# Designing a nanobody against a virion structural protein

The starting design is a 120-residue nanobody (VHH) that sits against a helical face of its target, a virion structural protein. All structures and binding effects here are inferred by computation, not observed.

Target sequence: MAGRFESQLRGFGITALDKVDKIRRASVLELFKLVIYASPVDTGRLRGNWQTTINSPATAQIERTDANGGLALAEAMANLGGLLDVVWFTNNLPYAERIEYDGWSRQAPEGMVRKHVAQWRRIVEAKARALGR

Starting binder: QVQLQESGGGLVQAGGSLRLSCAASGSTSSLFSMGWYRQAPGKEREQVAGIALDGRTSYADSVKGRFTISRDNDTVYLQMNSLKPEDTAVYYCAASLFFDDFSVGDMNYWGQGTQVTVSS

Predicted complex (target, then binder):
């Protein structure tokens, strides 16, 4: 009796955690994709300096140019971690703050991050609805 | 919502080539995987090829070496070479909001399909 009930409960818990993780990964990745693609492009240095790390933020600039955003996005896809992890999305270029807050680029007059972070709940809810049908 | 529009199907002789295109429109920022699937009369729909946002590809064994999937933003292509009569089917474009699998059951959006007919 107890063994069968515990087996059914464990199965439900595993299924629920799998769904939460799917929604989490897809939602985080969509947010990062939007931020990367909103980032102004000249040489691709700004897009290339979006770094994704697990449990601690990146602290350095890197020598990556990434005009189409594909390398930064591939790194994000590889570093989404698990449910107990904190995923950091960091850009350490000095002028990234100026573009975000001071409108330095006409390509992103409202910034790159704040615009899309405001959509977070909508993104999560859409993924949840799609998974749950 | 996302809409998928296929093009490029048609009639071709065995040994010939066709290039299928699928353009996604609408809320495409949410899409991660896209692929091509086919269904011959009386058969179940099967994966032909898939491509993830990071460039990973997957192919059915029956088309490896002959078909090539590629992606340009939200448009996906299927180059089909050395076509055989058994490749005759309706070809469907599909896209997923999730990036873990290319199986038919994991696809969230489907196109209307385009007929490919290979005569011997």
């Amino acid at each position: 009796m107890a063994g069968r009930f515990e087996s059914q409960l464990r199965g439900f818990g595993i299924t629920a955690l799998d769904k939460v993780d799917k929604i989490r990964r897809a939602s985080v990745l969509e947010l990062f994709k939007l931020v990367i693609y909103a980032s102004p492009v000249d040489t691709g240095r700004l897009r290339g300096n979006w770094q994704t790390t697990i449990n601690s933020p990146a602290t350095a600039q890197i020598e990556r140019t990434d005009a189409n955003g594909g390398l930064a996005l591939a790194e994000a896809m590889a570093n989404l971690g698990g449910l107990l992890d904190v995923v950091w999305f960091t850009n350490n270029l000095p002028y990234a703050e100026r573009i975000e807050y001071d409108g330095w680029s006409r390509q992103a007059p409202e910034g790159m991050v704040r615009k899309h972070v405001a959509q977070w709940r909508r993104i999560v809810e859409a993924k949840a609805r799609a998974l749950g049908r | 919502q996302v809409q998928l529009q296929e093009s490029g199907g048609g009639l071709v002789q065995a040994g010939g080539s066709l290039r299928l295109s699928c353009a996604a429109s609408g809320s495409t920022s949410s899409l991660f995987s896209m692929g091509w699937y086919r269904q011959a009369p009386g058969k179940e729909r099967e994966q032909v090829a898939g491509i993830a946002l990071d460039g990973r590809t997957s192919y059915a064994d029956s088309v490896k070496g002959r078909f090539t999937i590629s992606r340009d933003n939200d448009t996906v292509y299927l180059q089909m070479n050395s076509l055989k009569p058994e490749d005759t089917a309706v070809y469907y474009c599909a896209a997923s909001l999730f990036f873990d699998d290319f199986s038919v059951g994991d696809m969230n959006y489907w196109g209307q399909g385009t007929q490919v007919t290979v005569s011997s």

Residues are numbered sequentially along each chain, not by an antibody scheme. The binder's CDR1 lies along target L29, E30, K33 and L34, and CDR2 meets K33, L73, A74 and M77. CDR3 reaches target K22, A26, K127 and L131 on one side and L29, M77 and L80 on the other, while binder D100 forms a salt bridge with target R25. Each trial mutates the parent, meaning the best design so far.

## Trial 1: F98A

Binder F98, in CDR3, rests against target K22, A26, K127 and L131. As a result of F98A, predicted affinity decreases, and the parent stays. The variant cannot be placed reliably on the target. A methyl group probably cannot replace the ring's cover of this nonpolar patch, which includes the lysines' hydrocarbon stems.

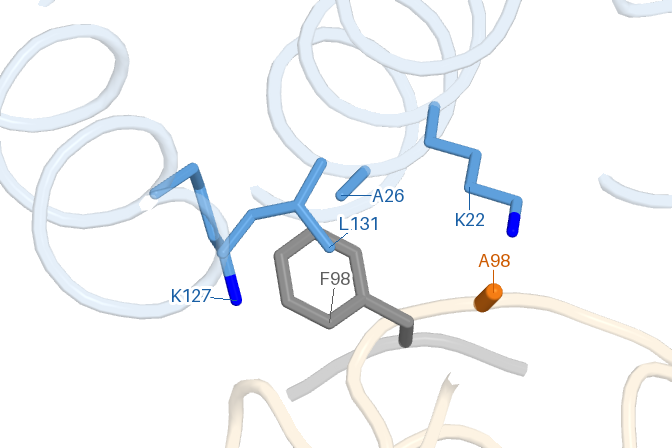
F98A, with the old side chain in gray, the new one in orange, and target K22, A26, K127 and L131 in blue. Only one of the repeated predictions is pictured each time, with dashes for its possible hydrogen bonds; some don't hold up in repeat predictions, and the text doesn't count them.

## Trial 2: L53I+F99Y

Binder L53, in CDR2, touches target K33, L73 and M77, and F99, in CDR3, touches R25, L29, M77 and L80. If L53I+F99Y is made, the binder is predicted to bind better, so this becomes the parent. I53 keeps the leucine's partners, Y99 keeps only L29 and M77, and binder L97 now leans on target K127. These contacts do not clearly explain the gain or assign it to either mutation.

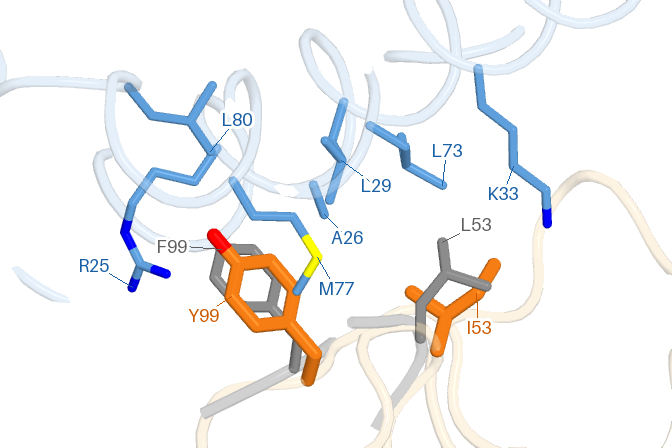
L53I+F99Y with target R25, L29, K33, L73, M77 and L80.

## Trial 3: F32N+Y99L

Binder F32, in CDR1, lies against target L29, E30 and K33, and Y99 against L29 and M77. The thing to know about F32N+Y99L is that it weakens the modelled interaction, so it is dropped. No dependable pose emerges. Both mutations shrink side chains beside target L29, and asparagine adds polarity, which may leave that leucine poorly covered.

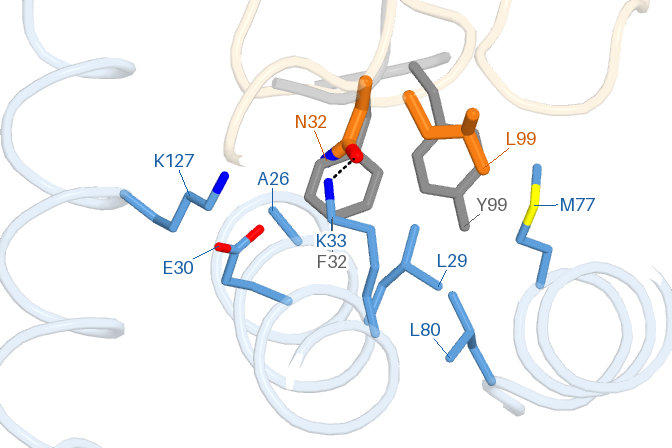
F32N+Y99L with target L29, E30, K33 and M77.

## Trial 4: F32L

The parent still has binder F32 against target L29, E30 and K33. With F32L, predicted affinity increases sharply, and the mutation is carried forward.

L32 settles against target A26 and L29. Binder T28 and S30 gain backbone hydrogen bonds to target K33 and E30, respectively, and D54 gains contact with A74, although I53 loses M77. Leucine likely keeps the nonpolar contact while letting CDR1 seat more closely than the rigid ring allows.

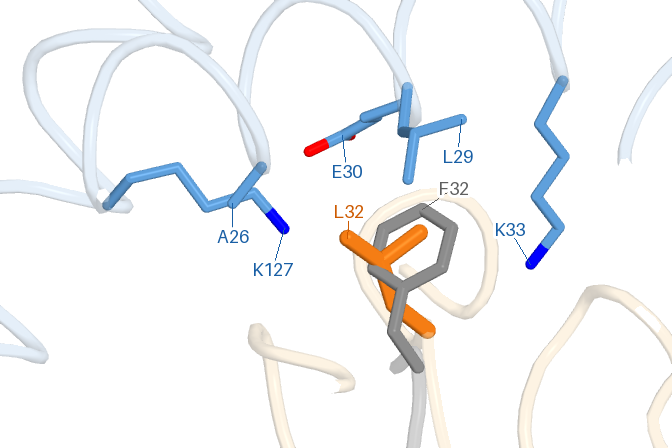
F32L with target A26, L29, E30 and K33.

## Trial 5: T28N

Binder T28, in CDR1, has a backbone hydrogen bond to target K33. If T28N is made, the binder is expected to bind far worse, and the parent stands.

The backbone bond moves to target R122. Binder S29 loses its hydrogen bond to E30 and its contact with L34, while S30 gives up K127 and gains side-chain contacts with E30 and K33. Threonine's branched side chain may help hold the loop in register.

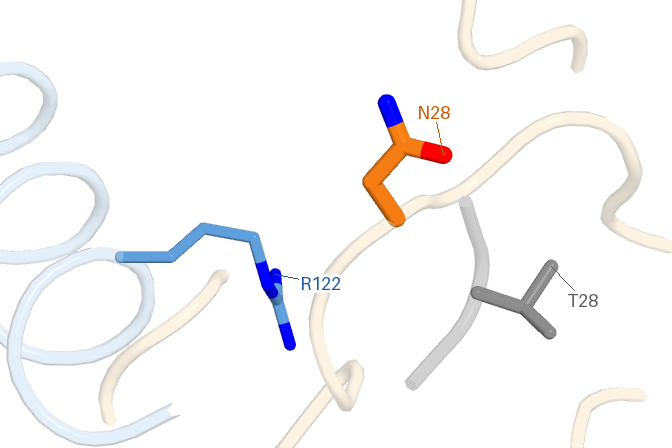
T28N and target R122, with the old binder laid onto the new pose.

## Trial 6: S30R+L97I+F98W+Y99K

Binder S30 has backbone hydrogen bonds to target E30 and K127, and L97 has one to K127, which it also touches. F98 contacts K22, A26, K127, A130 and L131. Y99 now hydrogen-bonds to R25 and touches L29 and M77.

Together these mutations greatly weaken the predicted interaction and are discarded. The complex is too uncertain to read. Added positive charge near the target's R25 and lysines is a plausible cause, as is tryptophan's bulk.

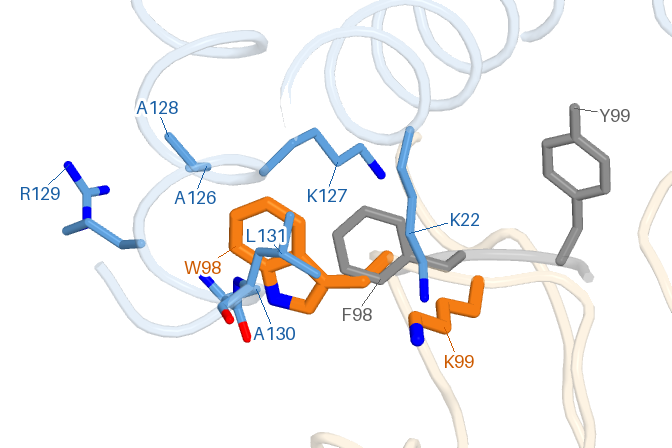
F98W and Y99K near target K22, K127, A130 and L131, with the variant laid onto the parent's pose.

## Trial 7: F98S+N108L

Binder F98 fills the patch between target K22, A26, K127, A130 and L131, while N108, also in CDR3, only grazes A130. As a result of F98S+N108L, computed affinity falls steeply, and the parent is kept. The model finds no convincing placement. Given trial 1, loss of the ring is the likelier cause, though N108L is not tested alone.

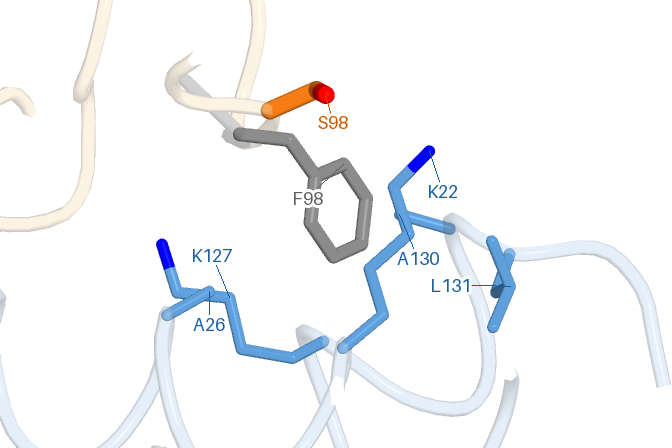
F98S near target K22, A26, K127 and L131, with the variant laid onto the parent's pose.

## Trial 8: D54E

Binder D54, in CDR2, sits against target A74 and M77. With D54E, the binder is predicted to bind worse, so aspartate stays for now. E54 also reaches target L73, but binder S30 loses its backbone hydrogen bond to E30. The longer side chain may push charge onto a nonpolar surface and nudge the binder out of position.

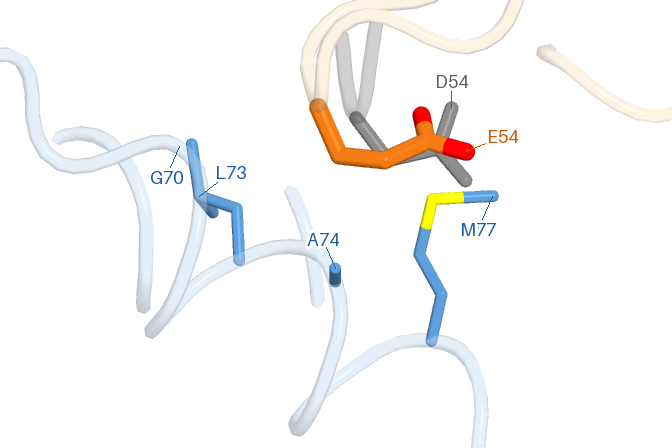
D54E with target G70, L73, A74 and M77.

## Trial 9: S29F+S30V+L31F+I53L

Binder S29 hydrogen-bonds to target E30 and touches L34. S29 and L31 make backbone hydrogen bonds to K33, and S30 to E30 and K127. I53 touches K33 and L73. This set weakens the modelled interaction and is not kept.

The binder adopts a different pose. F29 meets target K33 and Y37, V30 meets Y37 and G70, F31 has no stable partner, and L53 lies against L73, A74 and M77. The new nonpolar contacts apparently do not make up for CDR1's original hydrogen bonds.

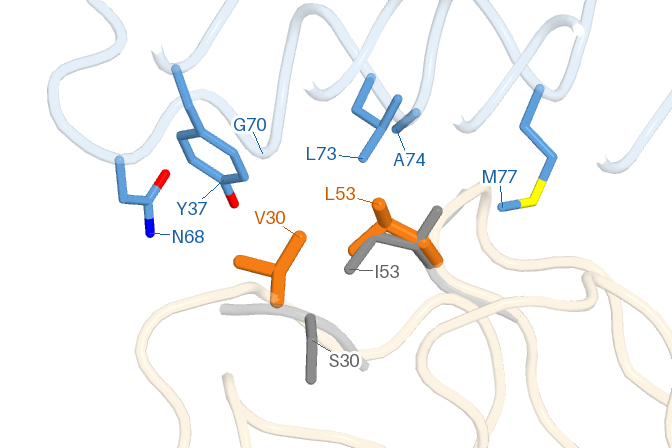
S30V and I53L near target Y37, G70, L73 and M77, with the old binder laid onto the new pose.

## Trial 10: S29Y+L32R+D54I+F98Q

Binder S29 engages target E30, K33 and L34, L32 touches A26 and L29, D54 touches A74 and M77, and F98 spans the patch from K22 to L131. With these mutations, predicted affinity drops heavily, and the parent remains. No trustworthy pose results. Charged R32 and polar Q98 both replace nonpolar anchors, which could account for the loss.

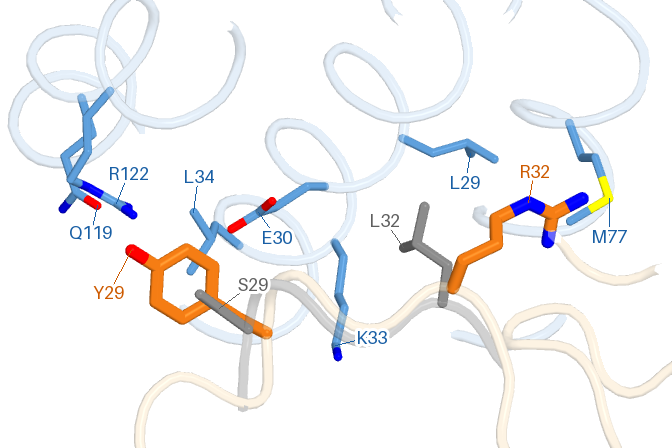
S29Y and L32R near target L29, E30, K33 and L34, with the variant laid onto the parent's pose.

## Trial 11: L32Y+Y99I

Binder L32 touches target A26 and L29, while Y99 touches R25, L29 and M77 and hydrogen-bonds to R25. If L32Y+Y99I is made, the binder is expected to bind much worse, so the pair is set aside.

Y32 leaves A26 and hydrogen-bonds to target E30 and K33. I99 keeps the tyrosine's partners but not its hydrogen bond. Despite some gains elsewhere, binder T28 loses K33, and S29 loses E30 and L34. A ring at 32 may be displacing CDR1, consistent with trial 4, but Y99I could also contribute.

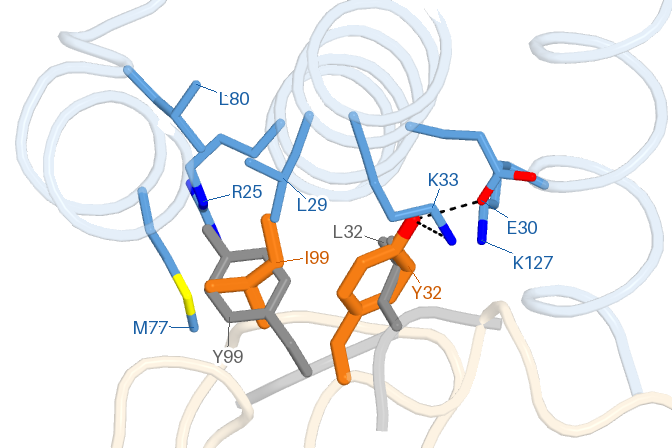
L32Y+Y99I with target R25, L29, E30, K33 and M77.

## Trial 12: I53L+L97V+F98P+N108I

Binder I53 touches target K33 and L73, L97 holds K127, F98 covers the patch around A26 and L131, and N108 brushes A130. The combination severely weakens the predicted interaction and is dropped. Its placement is unresolved. Proline removes the aromatic ring and restricts the CDR3 backbone, making it a likely but unproven cause.

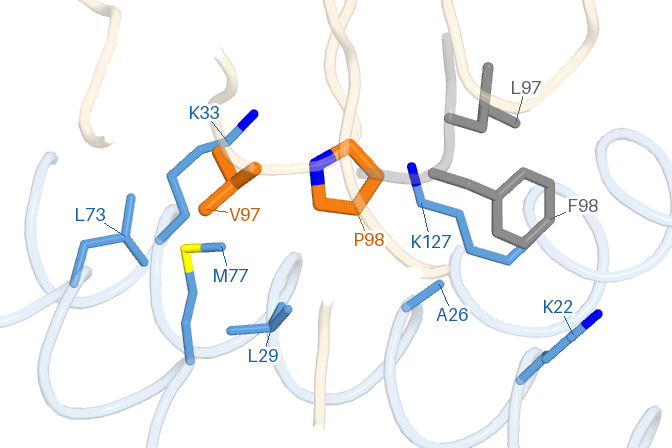
L97V and F98P with target K22, A26, L29 and K127.

## Trial 13: S30Y+L31Y+I53L+N108I

Binder S30 makes backbone hydrogen bonds to target E30 and K127, and L31 to K33. I53 meets K33 and L73, and N108 is marginal, near A130. As a result of these mutations, computed affinity decreases greatly, and the parent is unchanged. The variant has no reliable pose even with F98 intact. Adjacent tyrosines may be too bulky for a loop whose backbone lies so near the target.

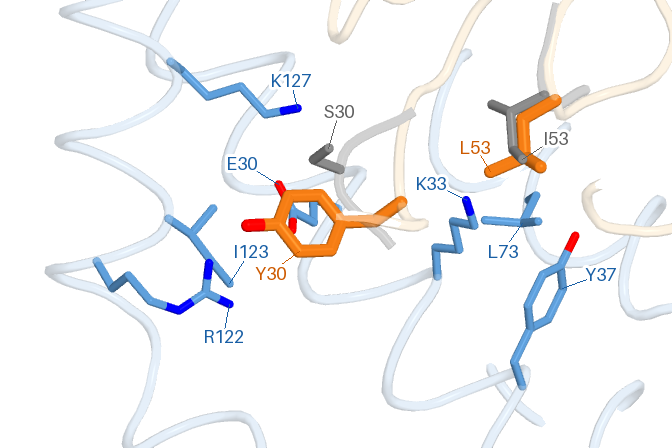
S30Y and I53L near target E30, K33, L73 and K127, with the variant laid onto the parent's pose.

## Trial 14: S29G+I53R+F98W+N108Q

Binder S29 contacts target E30, K33 and L34, I53 contacts K33 and L73, F98 sits by A26, K127 and L131, and N108 skims A130. With this set, the binder is predicted to bind far worse, and none of it is kept. The model cannot settle on an arrangement. Glycine may loosen CDR1, arginine may repel target K33, and tryptophan may crowd the patch.

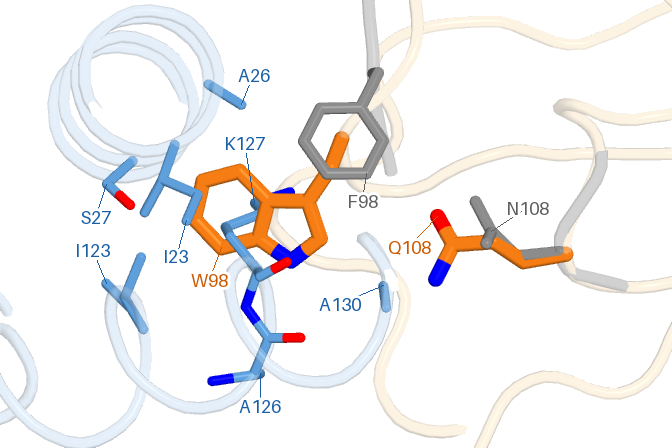
F98W and N108Q near target A26, K127 and A130, with the variant laid onto the parent's pose.

## Trial 15: S29E+L31I+D54S+Y99F

Binder S29 hydrogen-bonds to target E30 and touches L34, and both S29 and L31 make backbone bonds to K33. D54 meets A74 and M77, and Y99 meets R25, L29 and M77. This combination strengthens the modelled interaction and becomes the parent.

E29 and I31 keep the K33 bonds, and E29 keeps L34. S54 keeps the aspartate's contacts without its charge. The restored F99 trades a hydrogen bond to R25 for contact with L80. Binder D106 gains a salt bridge to target K22, L32 reaches E30, and I53 reaches L29, although the hydrogen bonds from binder positions 29 and 30 to E30 and from T28 to K33 disappear. Better nonpolar packing and charge pairing may explain the gain, but no single mutation can be credited.

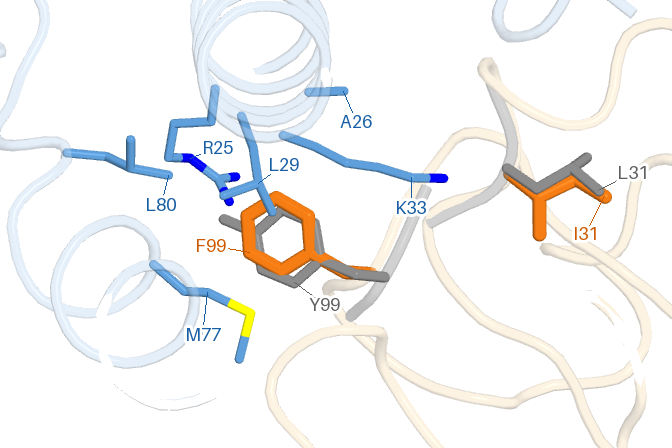
L31I and Y99F with target R25, L29, K33, M77 and L80.

## The resulting design

The best design comes from trial 15 and differs from the start by S29E+L31I+F32L+L53I+D54S. It is predicted to bind far better than the starting nanobody, with moderate confidence in the modelled interface.

Final binder: QVQLQESGGGLVQAGGSLRLSCAASGSTESILSMGWYRQAPGKEREQVAGIAISGRTSYADSVKGRFTISRDNDTVYLQMNSLKPEDTAVYYCAASLFFDDFSVGDMNYWGQGTQVTVSS

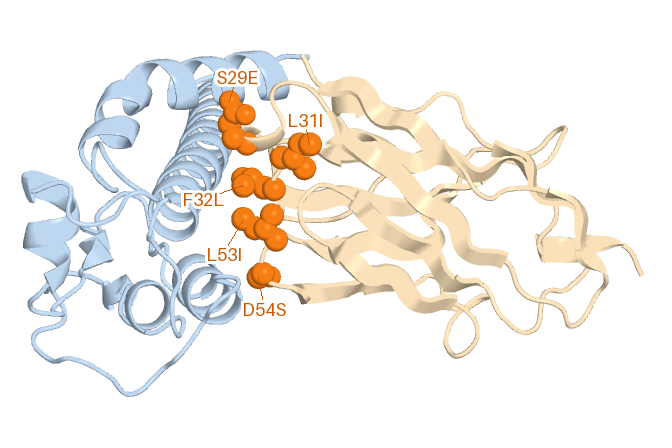
The final complex, with the target in pale blue, the binder in pale orange, and side chains that differ from the start as orange spheres.

## What this target wants

The predictions favor a nonpolar core of binder residues: phenylalanine at 98 between target A26, K127 and L131, phenylalanine or tyrosine at 99 against L29 and M77, and leucine at 32 against A26 and L29. F32L is the only mutation that improves predicted binding on its own.

Around that core, they favor an aliphatic residue at binder 53 and a short one at 54. Threonine at 28 appears to help position CDR1, whose backbone hydrogen-bonds to target K33 and K127. At the rim, acidic binder D100 and D106 pair with target R25 and K22.

The predictions argue against replacing F98, against T28N and against lengthening 54 to glutamate. They also disfavor aromatic rings at 29 to 32 and added positive charge at the interface, although that evidence comes mostly from combined mutations.